A nanobody against a Bacillaceae HxlR-type helix-turn-helix protein

The starting design is a 115-residue nanobody that sets all three CDRs against a patch of helix, strand and loop on its target, an HTH hxlR-type domain-containing protein from Bacillaceae. All structures and binding effects described here are predicted by computation, not measured in a laboratory.

The target, possibly a single domain of the protein: MDQKKICPRFEKALKILNHRWNTLLIFQLLDGPQRYSVIKNQLNISSRVLTERLKELETEEIVLRTVIPSTPVVIEYELTEKGYALAPVLKAIEQWSSEWVAITEK

The starting nanobody, numbered sequentially rather than by an antibody scheme: EVQLVESGGGLVQAGESLRLSCAASGSLSIYHLMGWYRQPPGKQREGVAAITSSDIITYAESVKGRFAISKANAKNTVYLQMNSLRPEDTAVYYCKVTRRLDEYWGQGTQVTVSS

Structure prediction before any mutation:
């Protein structure tokens, strides 16, 4: 007799994905490596929030910060393999939303 | 829609090497993650090696130092060099490429390592 129980791993995954900017950052980085300023401008996100979210996603090993030794030095953010593994999840959300979510204009 | 064809599998003895190839029907330059995955008999598919478009490489711990992933964009091909093969490397090996929300898989190639 099993009691229904939320898997701790699933609950942790939901905490990551339920944060609006976390999922939007992952979605943005599906296009490949990007500099901080490109991400900030594309998402129209504040620097404070972007820095916080990138740090969290680095800690979760979803995002990698790469230093490119050029002149000047370039810093890029990109998805790891773990990050790219979220693509099917985001695709399912996109597909579900296109069918079931209505956009209401006022 | 890209098609991926793996080749280079086969039966080898423990300690030998194999080189797998994954030929894409179109340009690899539009994909941001390319990788090799394997399904051992009776087990779940697992990651083996991956390379990003920026050449960031990740290996499963069990294959580090023995396997090497590479790509040749001019040939639209991803490679897996497998050295010092062990019986536990026996699996069907699959190639995958990813662009944005889309994943594309090959049909797989069998690798069998006998002791």
């Amino acid at each position: 007799m099993d009691q229904k129980k939320i898997c701790p791993r699933f609950e942790k995954a939901l905490k990551i994905l339920n944060h609006r900017w976390n999922t939007l950052l992952i979605f943005q980085l599906l296009d490949g490596p990007q500099r901080y300023s490109v991400i900030k401008n594309q998402l129209n996100i504040s620097s404070r929030v972007l820095t916080e979210r990138l740090k969290e996603l680095e800690t979760e090993e979803i995002v990698l910060r790469t230093v490119i030794p050029s002149t000047p030095v370039v810093i890029e953010y990109e998805l790891t393999e773990k990050g790219y593994a979220l693509a099917p999840v985001l695709k399912a959300i996109e597909q579900w939303s296109s069918e079931w979510v209505a956009i209401t204009e006022k | 829609e890209v098609q991926l064809v793996e080749s280079g599998g086969g039966l080898v003895q423990a300690g030998e090497s194999l080189r797998l190839s994954c030929a894409a029907s179109g340009s690899l330059s539009i994909y941001h993650l390319m990788g090799w995955y394997r399904q051992p008999p009776g087990k779940q598919r697992e990651g083996v090696a991956a390379i990003t478009s920026s050449d960031i490489i990740t290996y499963a711990e069990s294959v580090k130092g023995r396997f090497a992933i590479s790509k040749a964009n001019a040939k639209n091909t991803v490679y897996l060099q497998m050295n010092s093969l062990r019986p536990e490397d026996t699996a069907v090996y699959y190639c995958k490429v990813t662009r944005r929300l889309d994943e594309y898989w090959g049909q797989g190639t069998q690798v069998t390592v006998s002791s």

CDR3 lies across the target's helices, with binder L101 in a largely nonpolar patch, R100 and D102 salt-bridged to target D31 and K91, and E103 against target P88. In CDR1, H32 and L33 meet target Y84. CDR2 reaches the strands, where S54 hydrogen-bonds to target E78 and I56 rests on target L64, while framework Y37 hydrogen-bonds to target E81. Every substitution is made in the nanobody, and each variant is built on and compared with the incumbent, the best design so far.

The first variant is S53Y, at a CDR2 serine that only grazes target P33. It scores below the starting design and is not adopted. The model cannot place it reliably on the target, and the serine's slight contact does not explain why.

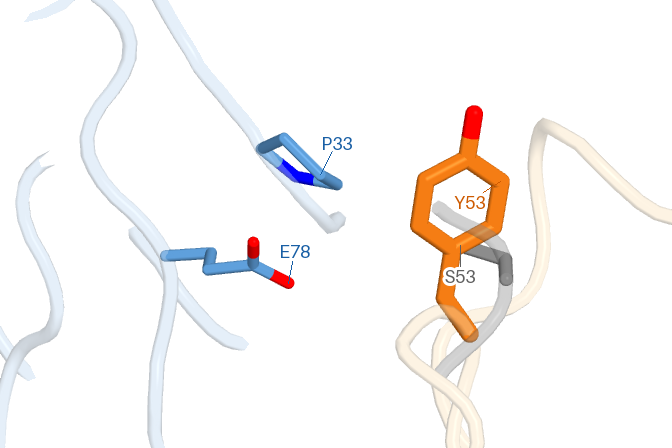
S53Y near target P33 and E78, with the old side chain in gray, the new one in orange and target residues in blue. Each close-up shows one of several predicted models, with close polar atoms joined by dashes; some don't hold up in repeat predictions, and the text doesn't count them.

H32P, L33F and L101F come together. H32 hydrogen-bonds to the backbone of target L30 and D31 and touches D31, G32 and Y84. L33 lies against target E81 and Y84, and L101 sits among target F27, L30, A87, L90, K91 and E94. Computed binding goes down, with no dependable pose. Proline cannot donate hydrogen bonds and the phenylalanines add bulk, but the loss cannot be assigned to any one of them.

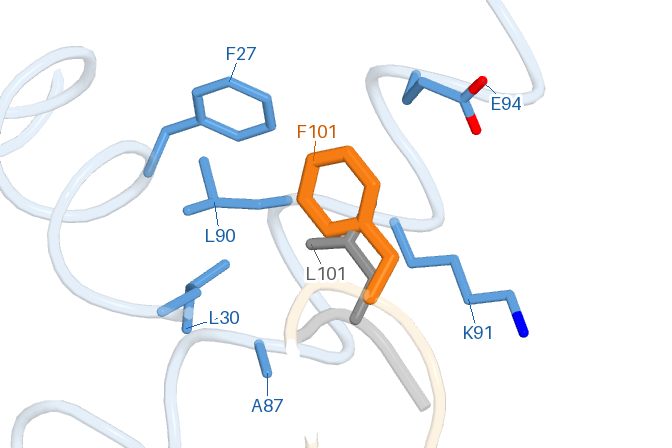
L101F among target F27, L30, A87, L90, K91 and E94.

I56R replaces the CDR2 isoleucine that rests on target L64. The variant scores about level with the incumbent, so isoleucine stays. Arginine keeps the L64 contact and adds a hydrogen bond to target T66 and a salt bridge to target E78. These may only just repay the cost of ordering a flexible side chain and stripping water from its charge.

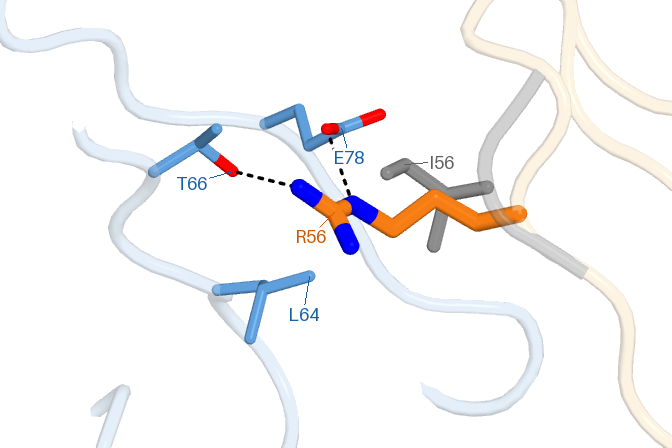
I56R with target L64, T66 and E78.

The next variant combines T52S, T58G and R100K. T52 brushes target E78 and L79, T58 brushes target E81, and R100 lies against target L30 and D31, forming a salt bridge with the latter. The calculation disfavors the set and finds no reliable pose. Lysine keeps the charge but not arginine's flat, hydrogen-bonding head, and glycine may loosen its strand, though these possibilities are not separated.

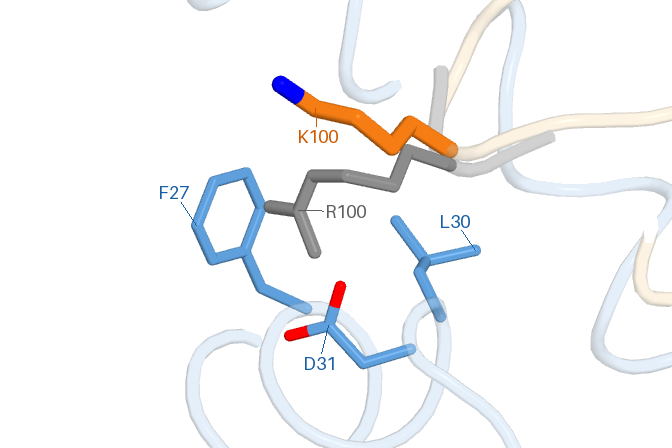
R100K, laid onto the earlier design's pose, with target F27, L30 and D31.

H32N changes the CDR1 histidine that hydrogen-bonds to the backbone of target L30 and D31 and touches D31, G32 and Y84. It outperforms the starting design in silico and becomes the incumbent. Asparagine retains only the Y84 contact in this model, so the contacts do not account for the gain. A smaller polar side chain may simply be easier to fit beside the target's loop.

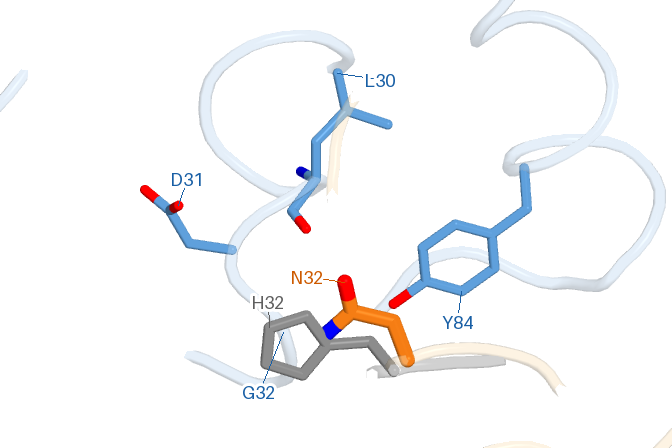
H32N with target L30, D31, G32 and Y84.

A50I enlarges a CDR2 alanine that touches target E81. Computed binding falls steeply, and the variant has no trustworthy pose. A branched side chain may crowd the glutamate or the nanobody's own neighboring residues.

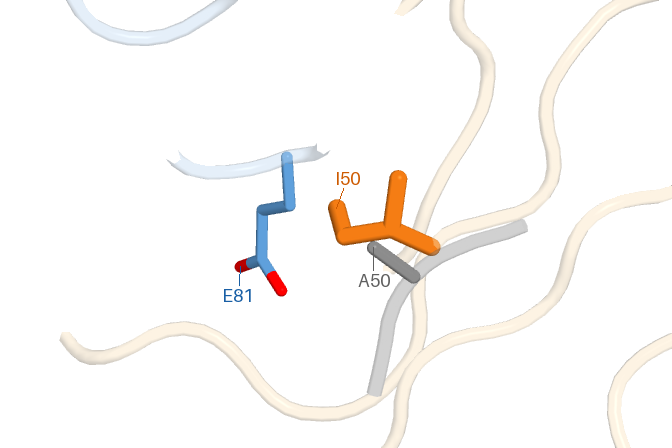
A50I beside target E81.

L33M alters the CDR1 leucine lying against target E81 and Y84. This variant scores below the incumbent and is not placed with any certainty. Methionine is similarly nonpolar but more flexible, and may offer the tyrosine a less well-defined surface.

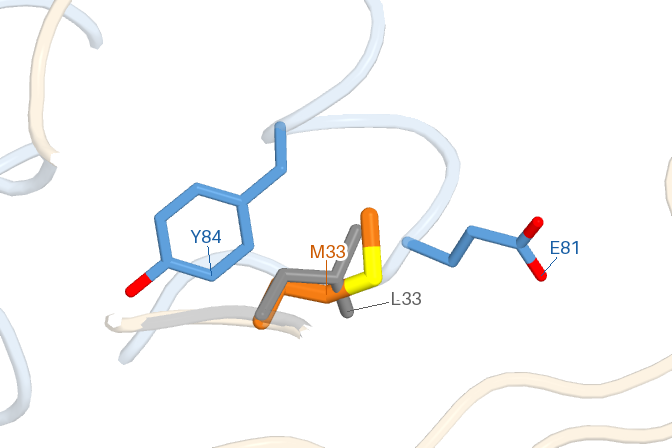
L33M with target E81 and Y84.

T58Y, D102I and E103Y are tried as a group. In the incumbent, T58 contacts target E81, D102 forms the salt bridge with target K91, and E103 lies against target P88. The group underperforms badly in silico, and no pose can be trusted. Isoleucine cannot pair with a lysine, which is one plausible cause, but either tyrosine could also contribute.

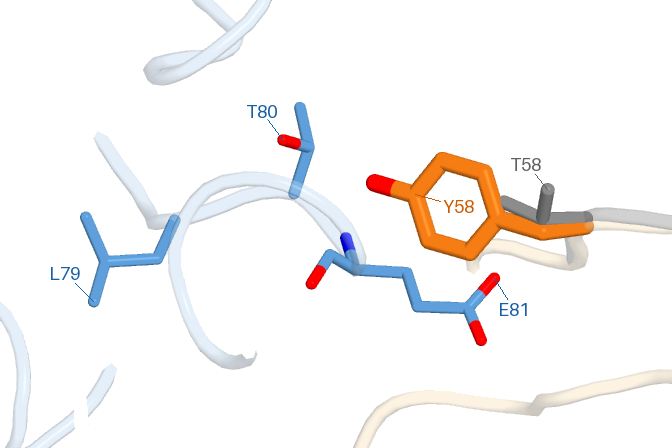
T58Y, laid onto the earlier design's pose, with target L79, T80 and E81.

R100T shortens the CDR3 arginine that lies along target L30 and D31 and pairs with the aspartate. On its own, this substitution is strongly disfavored by the calculation, which yields no settled pose. Threonine has neither the charge nor the reach of arginine, suggesting that the link to D31 helps hold the loop in place.

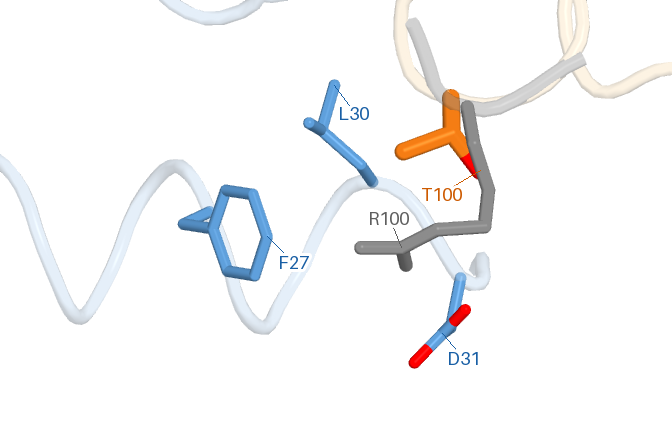
R100T, laid onto the earlier design's pose, with target F27, L30 and D31.

A50G removes the methyl group that touches target E81. The variant scores far below the incumbent, again without a reliable placement. Since both isoleucine and glycine fare badly, the position may need a small side chain that fills limited space and keeps the nanobody's strand steady.

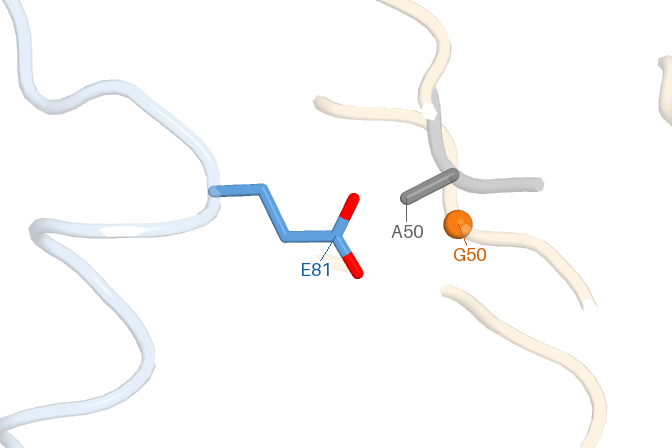
A50G beside target E81.

T58Y now appears alone, replacing the threonine that contacts target E81. Computed binding goes up, and the tyrosine joins N32 in the new incumbent. Its ring lies against target T80 as well as E81, probably covering surface that threonine cannot reach. The earlier group's loss therefore more likely stems from D102I, E103Y or the combination than from this tyrosine.

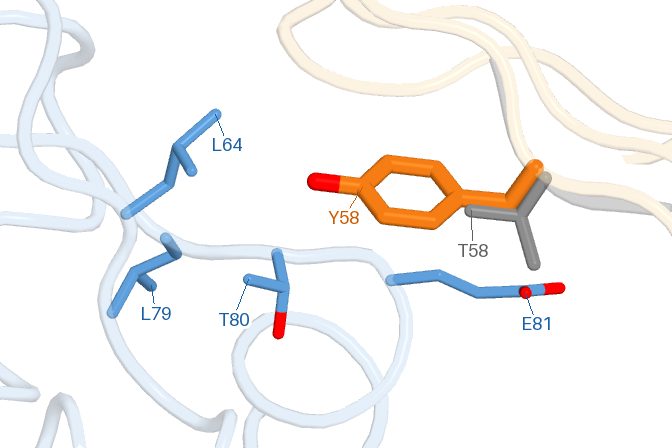
T58Y with target L64, L79, T80 and E81.

L33V, Y58D and D102N follow as one variant. L33 at this stage touches target Y84, Y58 covers target T80 and E81, and D102 pairs with target K91. The calculation heavily disfavors it and gives no credible pose. Each change has a possible cost: valine is shorter, aspartate puts a negative charge near E81, and asparagine gives up the charge facing K91.

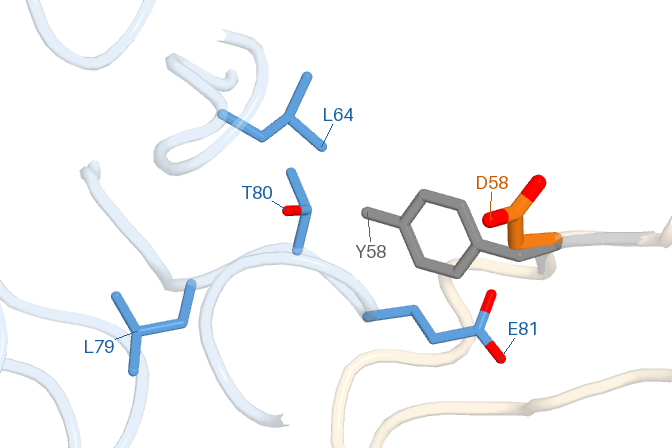
Y58D, laid onto the earlier design's pose, with target L64, L79, T80 and E81.

L33V by itself trims the leucine that meets target Y84. Computed binding drops sharply, and the placement is again uncertain. Valine branches close to the backbone and probably falls short of the tyrosine. This substitution could be enough to explain the preceding loss, which thus says little about Y58D or D102N.

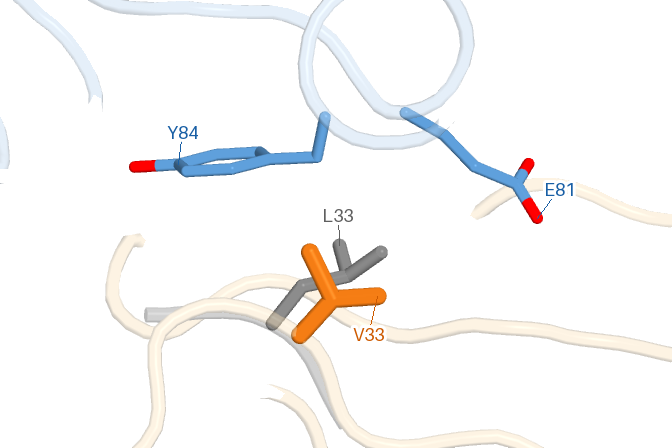
L33V with target E81 and Y84.

Another variant brings together I30K, L33F and T98L. L33 touches target Y84, whereas I30 in CDR1 and T98 in CDR3 make no lasting contact with the target. It scores above the incumbent, and all three substitutions are carried forward. F33 meets target E81 and Y84, L98 reaches target Y84 and A87, and K30 stays out of contact. Binder N32 also picks up target G32, while A50 loses its contact with E81. Fuller nonpolar packing around Y84 is a reasonable explanation, but no substitution is isolated, and L33F also belonged to an earlier losing combination.

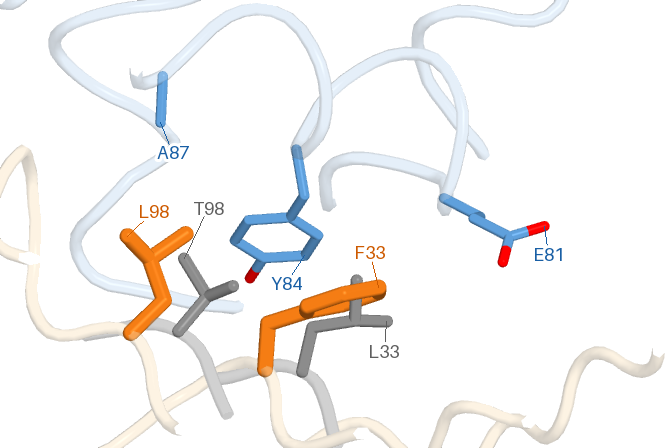
L33F and T98L with target E81, Y84 and A87.

S53Y returns on this new background, where the serine still only skims target P33. It underperforms the incumbent in silico. The tyrosine finds no stable partner on the target, and binder N32 loses its contact with target G32. In both backgrounds the ring brings no evident benefit, and its bulk may disturb how the neighboring loops sit.

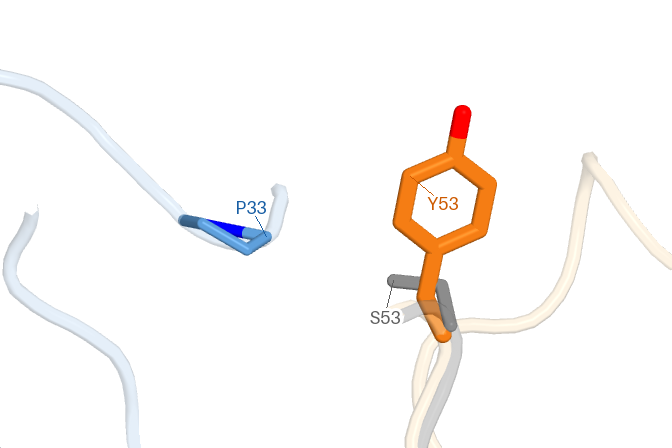
S53Y near target P33.

T52I replaces a CDR2 threonine in marginal contact with target E78 and Y84. The calculation disfavors it, and threonine is retained. Isoleucine presses more fully against both residues, and binder A50 regains target E81, so the added contacts do not explain the result. Exchanging a hydroxyl for hydrocarbon next to a glutamate may cost more than the packing returns.

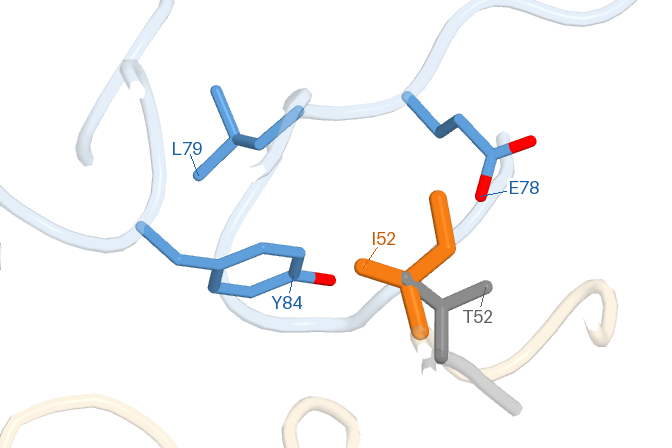
T52I with target E78, L79 and Y84.

L101R puts a charge in place of the leucine nestled among target F27, L30, A87, L90, K91 and E94. Computed binding goes down. Arginine gains a salt bridge to E94 and still touches F27 and K91, but it gives up L30, A87 and L90, and binder N32 loses target G32. An ion pair at the rim apparently does not make up for leaving the nonpolar floor of this patch uncovered.

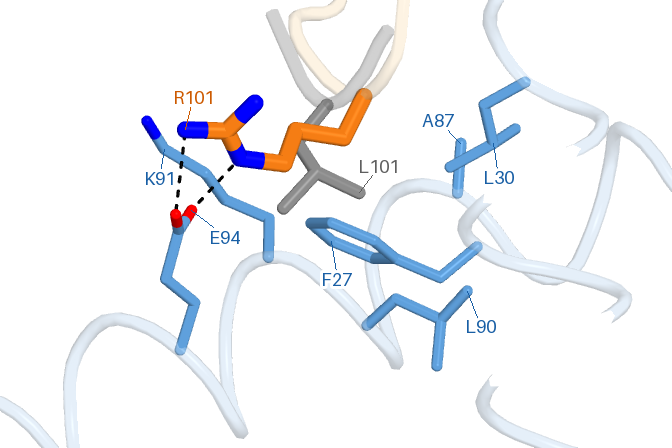
L101R among target F27, L30, A87, L90, K91 and E94.

R100Q changes an arginine that, in this incumbent, hydrogen-bonds to the backbone of target F27, lies against F27 and D31, and forms a salt bridge with D31. The variant scores far below the incumbent. Glutamine keeps only a hydrogen bond to D31. Together with the threonine result, this suggests that polarity is not enough and that the site needs arginine's charge, its reach or both.

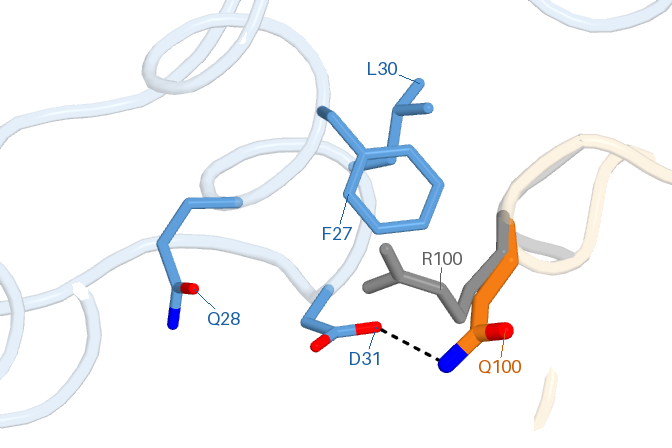
R100Q with target F27, Q28, L30 and D31.

R99D reverses the charge of a CDR3 residue that has no persistent contact with the target. Computed binding is essentially unchanged, and the incumbent keeps its arginine. The aspartate makes no lasting contact either, so a positive charge seems to matter at position 100 because of its specific partner, and much less one residue away.

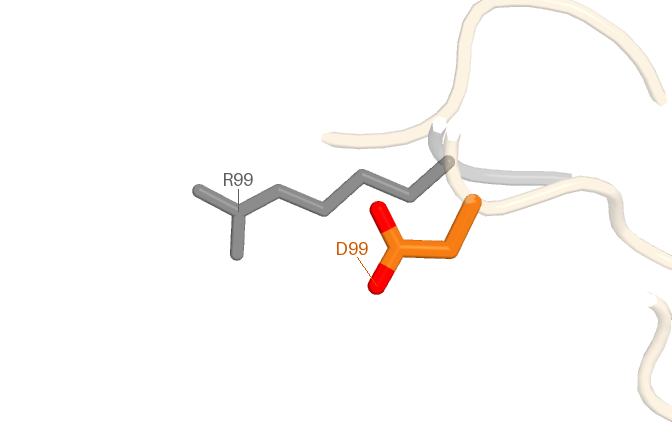
R99D, with no target residue close enough to be drawn.

The best design overall carries I30K, H32N, L33F, T58Y and T98L. It scores far above the starting design, and its predicted interface is moderately confident. In this model N32 hydrogen-bonds to the backbone of target L30 and D31, as the original histidine did, while the starting contacts of binder Y37, A50 and E103 no longer appear.

Its sequence: EVQLVESGGGLVQAGESLRLSCAASGSLSKYNFMGWYRQPPGKQREGVAAITSSDIIYYAESVKGRFAISKANAKNTVYLQMNSLRPEDTAVYYCKVLRRLDEYWGQGTQVTVSS

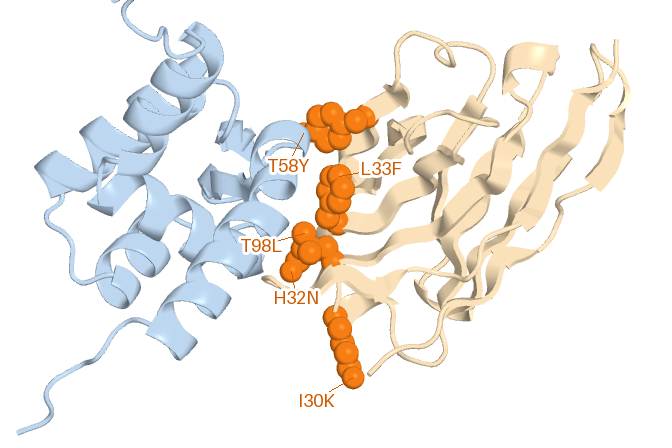
The whole final complex, with the target in pale blue, the binder in pale orange and the side chains that differ from the start as orange spheres.

On this target, the predictions favor a CDR3 with arginine at 100 to meet target D31 and F27, and leucine at 101 to cover the patch around target F27, L30, A87 and L90. Aspartate at 102 pairs with target K91, though it is never changed alone. Around target Y84 they favor the small polar N32 and the nonpolar F33 and L98, the latter two supported only as part of a group with K30. In CDR2 they favor tyrosine at 58 over target T80 and E81, and alanine at 50 in the background where it is tested. S54 keeps its hydrogen bond to target E78 but is untested, while position 56 accepts isoleucine or arginine against target L64.

The predictions argue against a shorter, neutral residue at 100, arginine at 101, valine or methionine at 33, isoleucine or glycine at 50, isoleucine at 52 and tyrosine at 53. New salt bridges bring no computed gain at 56 or 101, and the designs the calculation prefers keep the arginine on target D31 while extending their packing over target Y84, T80 and E81.